User: What chemical problem does a binder face on the polymerase beta nucleotidyltransferase domain-containing protein from unclassified Acidobacteriota? I'm starting from a 94-residue minibinder.

Target: MAGLQEGKTVTVTRETVEAALADALTAEPAVVAAYLFGSLARGTAGPLSDVDVALLIRDLGDGEAVCGRTMDELARRLRTSSIDVISLTEAPMPLRYRVVRDGALVVCRDRRVVERFITDTVLHYLDFEPLRNRAFEVMRQAILQNR

Starting binder: SLADAELLDPEFREDVGEGTFVYRYRINRPNLSEEEKEEYAEALGEEVIRRVREDYGIDVDPELISAFFFPMTDPDDPGSYLLVIVVRVPKDSQ

Co-folded model of the target and the binder:
Amino acid sequence: MAGLQEGKTVTVTRETVEAALADALTAEPAVVAAYLFGSLARGTAGPLSDVDVALLIRDLGDGEAVCGRTMDELARRLRTSSIDVISLTEAPMPLRYRVVRDGALVVCRDRRVVERFITDTVLHYLDFEPLRNRAFEVMRQAILQNR
Amino acid sequence: SLADAELLDPEFREDVGEGTFVYRYRINRPNLSEEEKEEYAEALGEEVIRRVREDYGIDVDPELISAFFFPMTDPDDPGSYLLVIVVRVPKDSQ
Repeated sequence: MAGLQEGKTVTVTRETVEAALADALTAEPAVVAAYLFGSLARGTAGPLSDVDVALLIRDLGDGEAVCGRTMDELARRLRTSSIDVISLTEAPMPLRYRVVRDGALVVCRDRRVVERFITDTVLHYLDFEPLRNRAFEVMRQAILQNR
Repeated sequence: SLADAELLDPEFREDVGEGTFVYRYRINRPNLSEEEKEEYAEALGEEVIRRVREDYGIDVDPELISAFFFPMTDPDDPGSYLLVIVVRVPKDSQ
């Protein structure tokens, strides 16, 4: 393919990634939810930024295979290999908590399952990290003082 | 108002000699300001204290309550929140 016809590149933005992910996941009924995280979720993505996706996958699915197929389909649709797709239930707790706290939930097929997963993640995080890192409470107190 | 907050299945969990109460609320309001989040957290935290007292006979120190907001996206209802309220009961309060 000459570069002139391929000069119509897919722009990697939150919107194009969300659309590609929704399409890719139509073939993946085991996926309950998908988060974008990293620079795309924070709104700091540049042209060279990685696409970071986290999937919540039902226990009955083969999570590794689902992640691999999703990554392959995203790479094809977005024309980039800078893609990371992870399983949330297999992620280390610090990463899992960071994804649910800071990520963007862009696909949700079972709200009760997602709500329970977020709850379990919070509880494991509190057991793993002491409560002294309550950033939400610090911001709340600052708001109260400015009134 | 609190009318938009729906209590979900509450949970009591034991952690190594301690009890943890978890109350989850679905808040069916999009685009909450930080002030509005704070108002929900305060009001529902007081409600949780009351529920724990009524259901378990435990007086909870309000300073042991943590509240966490998580934006929820739902194709059928975009722009709601999950509020998770966690109460840890000190060993000597049991």

Expert: The site is mostly helical and mixes greasy side chains with arginines and acids. The binder's strands have to cover the nonpolar surface while accommodating the charges beside it. All structures and binding outcomes here come from computation, and none is measured.

User: Take E35->A, F69->Y and L82->I together. Binder L82 rests against target E115 and I118; the other two have no stable contacts. Should they go into affinity maturation?

Expert: No; they are predicted to undermine binding. I82 only grazes E115, Y69 brushes target R101, and A35 stays clear. The binder repositions, gaining hydrogen bonds to target T119 and L123 but losing a salt bridge to E115 and a hydrogen bond to R111. Isoleucine branches nearer the backbone and may fit less well, though no swap is isolated.

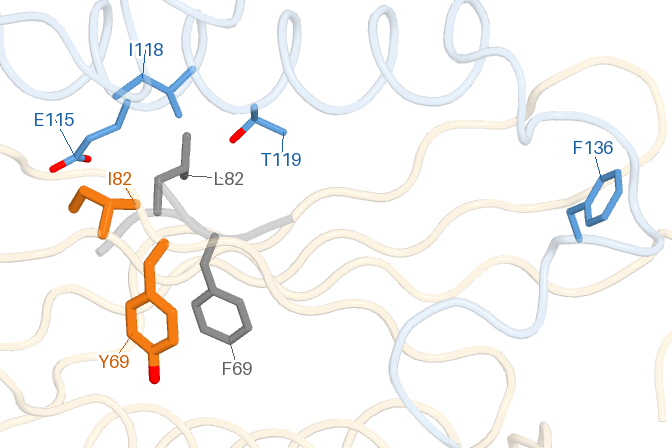
L82->I and F69->Y near target E115, I118, T119 and F136, with old side chains gray, new ones orange and target residues blue. Only one of the repeated predictions is pictured each time, with dashes for its possible hydrogen bonds; the text goes by what most predictions agree on, which may be fewer bonds.

User: Briefly: R24->Q, F68->A, R88->V and binding? Binder R24 touches target T119 near the like-charged R116, F68 covers V122 and L126, and R88 meets L126 and D127.

Expert: Little predicted effect, so the starting design remains the parent. Q24 hydrogen-bonds to T119, A68 skims target Y97, and V88 loses contact. Relief of repulsion and new contacts with target M139, I143 and N146 may offset the losses.

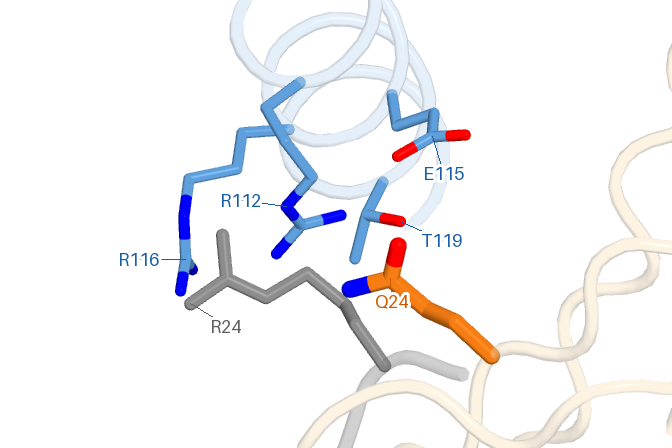
R24->Q beside target R112, E115, R116 and T119.

User: Do E38->D, F68->Y and L82->N favour binding or disfavour it? Binder E38 grazes target I143, F68 covers V122 and L126, and L82 meets E115 and I118.

Expert: They strongly disfavour it in the prediction. No reliable complex emerges, so there are no new contacts to read. Burying a polar amide or hydroxyl against nonpolar surface could be costly, but the swaps can't be separated.

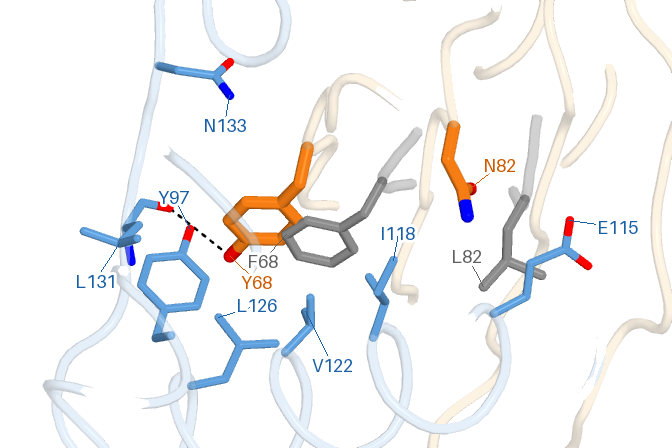
F68->Y and L82->N among target Y97, E115, I118, V122, L126, L131 and N133.

User: Binder D92 sits in a loop with no lasting target contact. Should D92->E go into maturation?

Expert: Optional; predicted binding seems unaffected, and the parent stays. Although the binder moves, the longer acid also finds no partner.

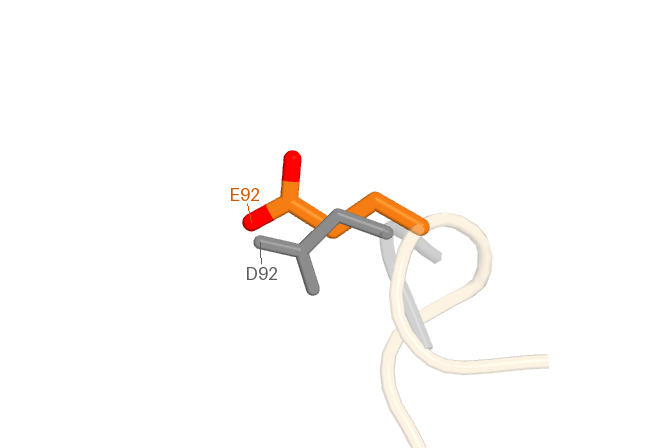
D92->E, with the old binder overlaid on the new pose and no target residue near enough to draw.

User: Briefly: D9->F, A41->G, L82->R and binding? Binder D9 brushes target R112, A41 has no stable contact, and L82 lies against E115 and I118.

Expert: They are predicted to impair it severely. The modelled placement is too uncertain to give contacts. Arginine might pair with E115, but it would also bring charge against I118, and glycine may loosen the binder's helix. Any of the three could contribute.

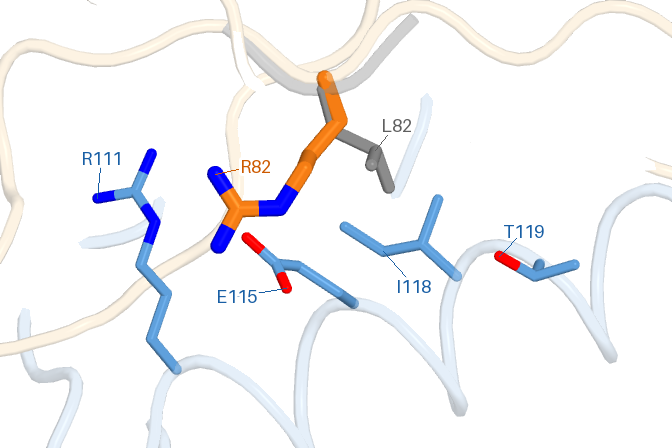
L82->R, overlaid on the earlier design's pose, near target R111, E115, I118 and T119.

User: Binder E38 just reaches target I143. Does E38->R favour binding or disfavour it?

Expert: Neither, the prediction suggests, so it isn't kept. R38 holds no contact, while a change in placement brings binder F68 against target Y97. This helix position is probably too peripheral for its charge to matter.

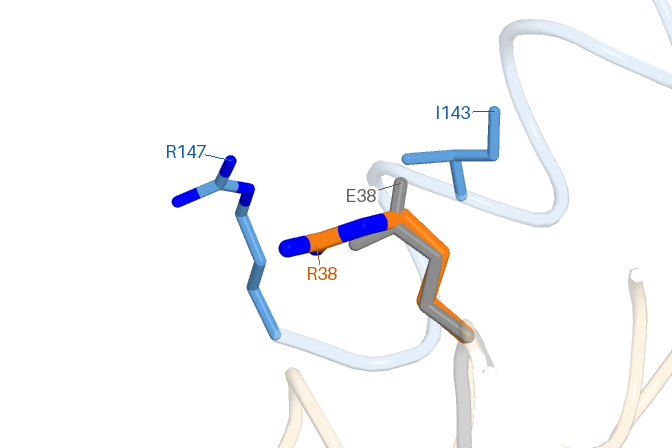
E38->R near target I143 and R147, with the old binder overlaid on the new pose.

User: Should R24->P go into maturation? That binder arginine lies on target T119, close to R116.

Expert: Yes; it is predicted to boost binding, and this variant becomes the parent. P24 keeps the T119 contact. As the binder resettles, its R13 pairs with target D127, L8 meets E115 and E63 meets L144, while M72 leaves R111 and V86 leaves L123.

Proline often disrupts strands, but here it offers a compact nonpolar ring and removes a positive charge beside R116, which probably helps. Glutamine removes that charge too, but its companion swaps may mask any benefit.

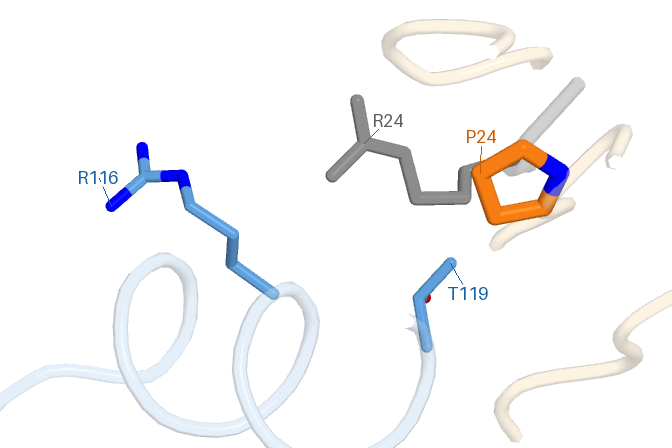
R24->P beside target R116 and T119.

User: Briefly: E46->H and binding? Binder E46 lightly touches target I143 and R147.

Expert: No real effect is predicted, and the parent is unchanged. H46 engages neither, suggesting that those glancing contacts contribute little.

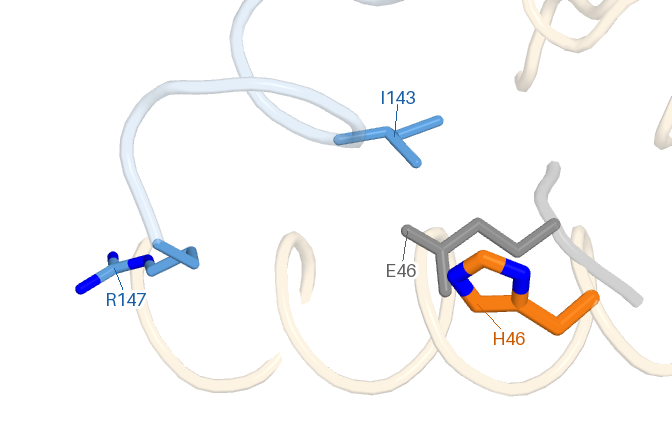
E46->H near target I143 and R147.

User: Do E11->A, V22->T and F70->I favour binding or disfavour it? Binder E11 is near the like-charged target D120, V22 touches L123, and F70 spans V100, R101, I118 and V122.

Expert: They are predicted to disfavour it heavily. A11 grazes L123 and T22 retains it, but I70 keeps only R101 and I118. The binder also moves, trading a salt bridge to target R112 for one to R111. Isoleucine probably underfills the space the aromatic ring occupies, though the other swaps may share the blame.

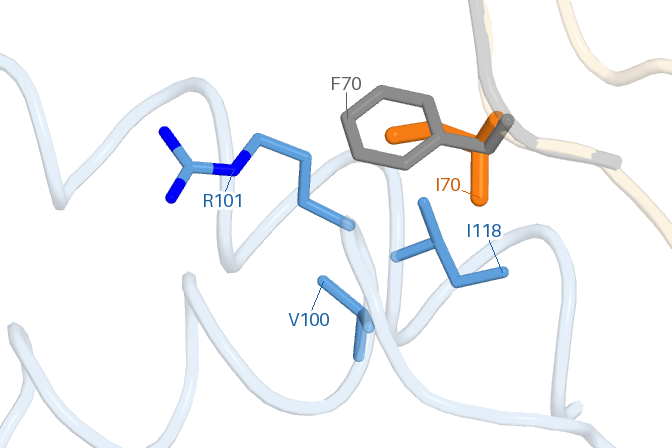
F70->I with target V100, R101 and I118, the old binder overlaid on the new pose.

User: In the current parent, binder D9 forms a salt bridge with target R112. Should D9->N go into maturation?

Expert: Optional; modelled binding is about the same, and D9 stays. N9 loses the bridge, while binder A41 and A67 reach target M139 and M72 regains R111. Either these compensate or the loop's ion pair is worth little.

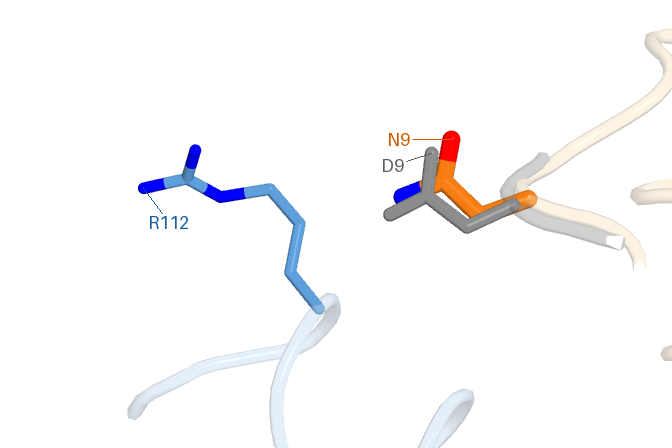
D9->N beside target R112.

User: Briefly: D74->T and binding? This binder loop residue skims target L105, V106 and C108.

Expert: It is predicted to improve it, so T74 joins P24 in the parent. The threonine settles against target L105, V106 and V107, although binder E63 leaves L144 as the complex adjusts. An uncharged side chain with a methyl group probably suits this nonpolar strand better than a carboxylate, which is costly to strip of water.

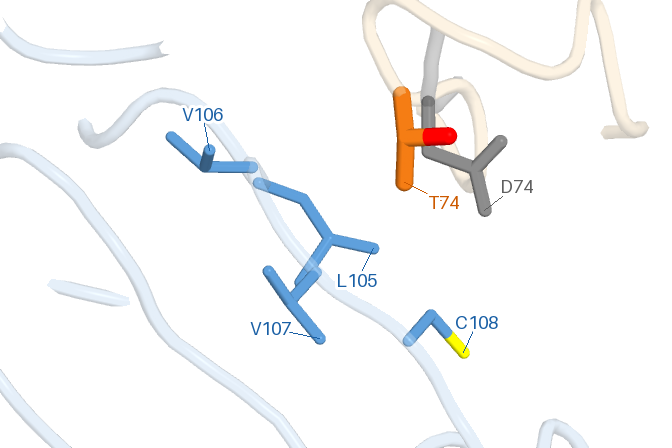
D74->T beside target L105, V106, V107 and C108.

User: On this parent, binder D92 still has no target partner. Does D92->E favour binding or disfavour it?

Expert: Neither, by the prediction, and it is left out. The placement changes, but E92 again stays unengaged.

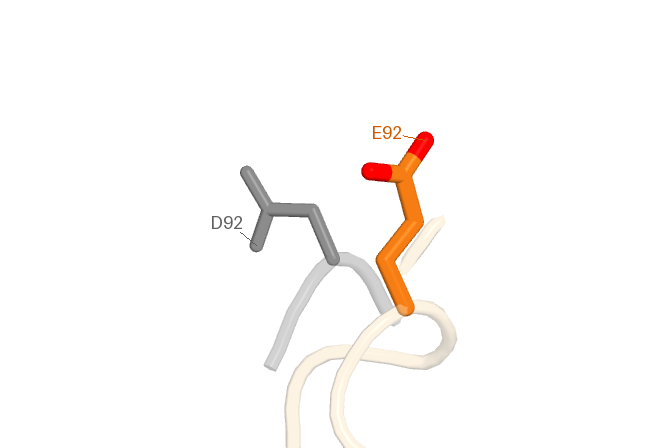
D92->E, with the old binder superimposed on the new pose and no target residue within drawing range.

User: Its binder neighbour S93 also lacks a stable contact. Should S93->L go into maturation?

Expert: Optional; binding is expected to stay similar, so S93 remains. The binder moves, yet L93 finds no target surface to cover, which likely leaves its greasiness unused.

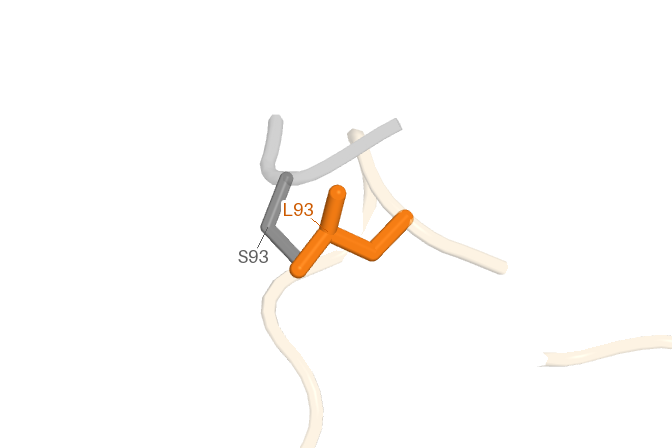
S93->L, with the old binder overlaid on the new pose and no target residue close enough to show.

User: Briefly: D15->G, E18->L, T20->V and binding? Binder D15 is near the like-charged target D127, binder E18 has no partner, and T20 touches target L123.

Expert: Essentially no predicted effect, so none is kept. V20 preserves the L123 contact, plausibly because it resembles threonine in shape. G15 and L18 stay clear, and removing the charge near D127 brings no evident gain in this combination.

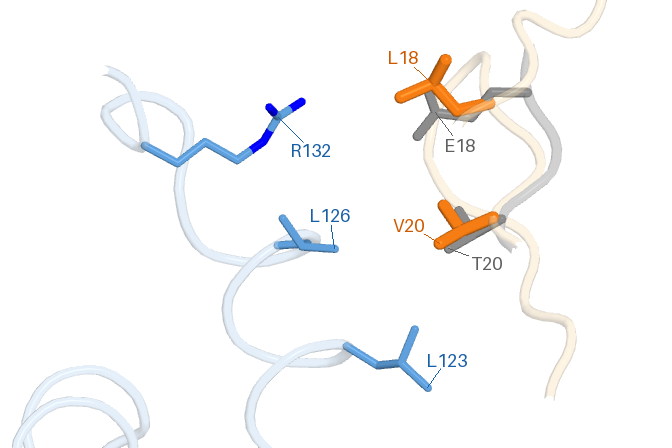
T20->V and E18->L near target L123, L126 and R132, with the old binder overlaid on the new pose.

User: Binder V16 is in a loop, with no persistent target contact. Does V16->P favour binding or disfavour it?

Expert: Neither, it seems from the model, and the parent stands. The binder sits differently, but P16 makes no contact; the loop apparently tolerates the stiffer residue.

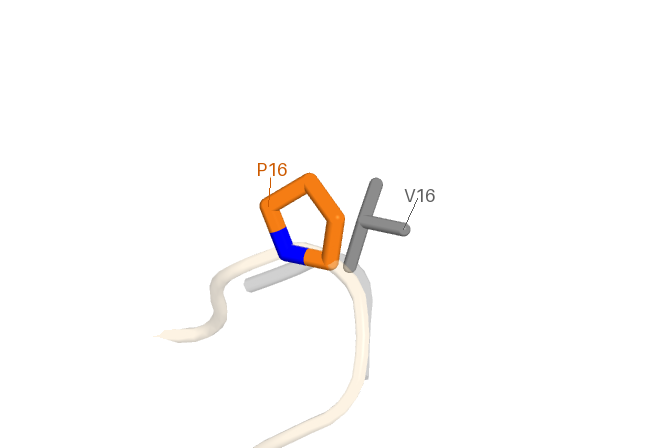
V16->P, with the old binder overlaid on the new pose and no target residue near enough to appear.

User: Should F70->L, L82->A and R88->P go into maturation? Binder F70 spans target V100, R101, I118 and V122, L82 meets E115 and I118, and R88 lies against L126 and P130.

Expert: No; they are predicted to undermine binding badly. L70 loses V100 and V122, just as isoleucine does, A82 only brushes I118, and P88 loses contact. Binder M72 reaches I118, but T20 leaves L123, T74 leaves V106, and D9 loses a salt bridge to target R116. Shrinking both side chains around I118 probably hollows the interface, though proline may also disturb its strand.

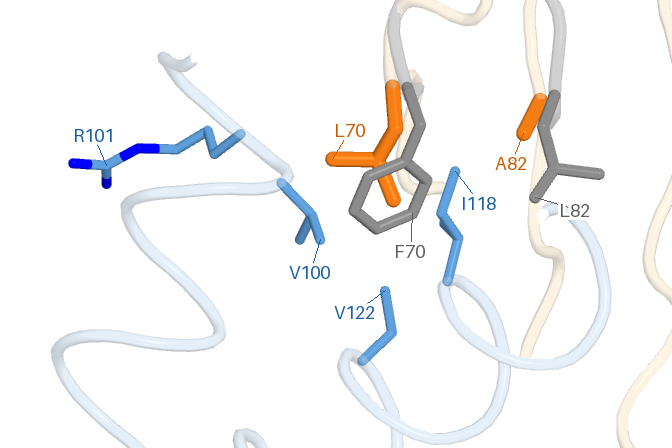
F70->L and L82->A with target V100, R101, I118 and V122, the old binder overlaid on the new pose.

User: Briefly: E11->I, S66->Q, T73->S and binding? Binder E11 touches target L123 near the like-charged D120, S66 has no partner, and T73 grazes L105.

Expert: Together they are predicted to improve it, and all are carried forward. I11 lies against target R116 and L123, Q66 brushes L126 and M139, and S73 still grazes L105. With the binder reseated, its N28 hydrogen-bonds to target R111, F70 reaches Y97 and V84 meets T119, while D9 loses its bridge to R116.

Isoleucine plausibly removes repulsion while adding nonpolar cover, which the earlier alanine is too small to give. No variant isolates it, however.

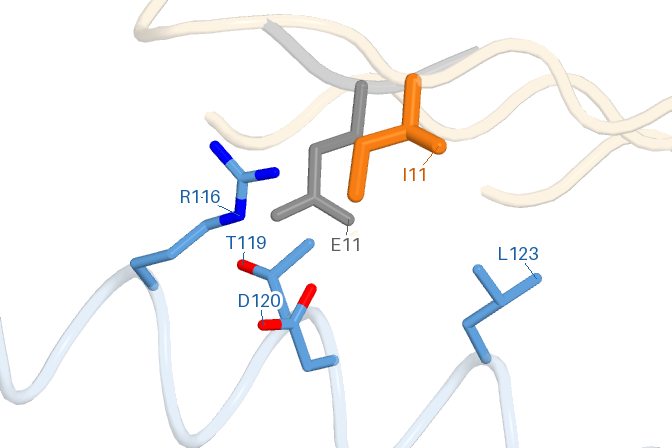
E11->I beside target R116, T119, D120 and L123.

User: Which design comes out best overall?

Expert: That one, carrying E11->I, R24->P, S66->Q, T73->S and D74->T. It is predicted to bind far better than the start, with a confidently modelled interface.

Final binder: SLADAELLDPIFREDVGEGTFVYPYRINRPNLSEEEKEEYAEALGEEVIRRVREDYGIDVDPELIQAFFFPMSTPDDPGSYLLVIVVRVPKDSQ

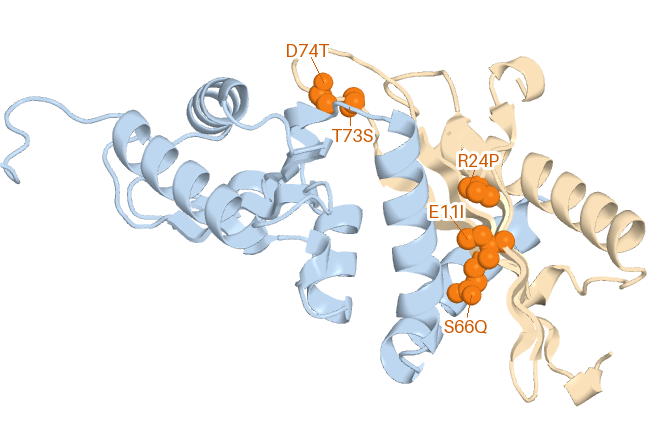
The whole final complex, with the target pale blue, the binder pale orange and side chains that differ from the start as orange spheres.

User: What does this target want from a binder?

Expert: The predictions favour a well-filled nonpolar centre: phenylalanine at binder position 70, spanning target Y97, V100, R101, I118 and V122, and leucine at 82 against E115 and I118. Every variant replacing either fares worse, though always with other swaps present. Binder F68, V84 and V86 extend the cover over target T119, V122 and L126.

Around that centre they favour uncharged side chains: proline at 24 on target T119, threonine at 74 on the L105 and V106 strand and, less certainly, isoleucine at 11 on R116 and L123. At the rim, binder R13 and R88 pair with target D127, R26 pairs with E115, and N28 and S80 hydrogen-bond to R111. Their individual value isn't established, and one variant loses both F68 and R88 without a net predicted cost.

The predictions argue against shrinking 70 or 82, making 82 polar, placing a positive charge at 24 beside target R116, or leaving an acid at 74. The swaps tried at peripheral binder positions 16, 38, 46, 92 and 93 offer little either way.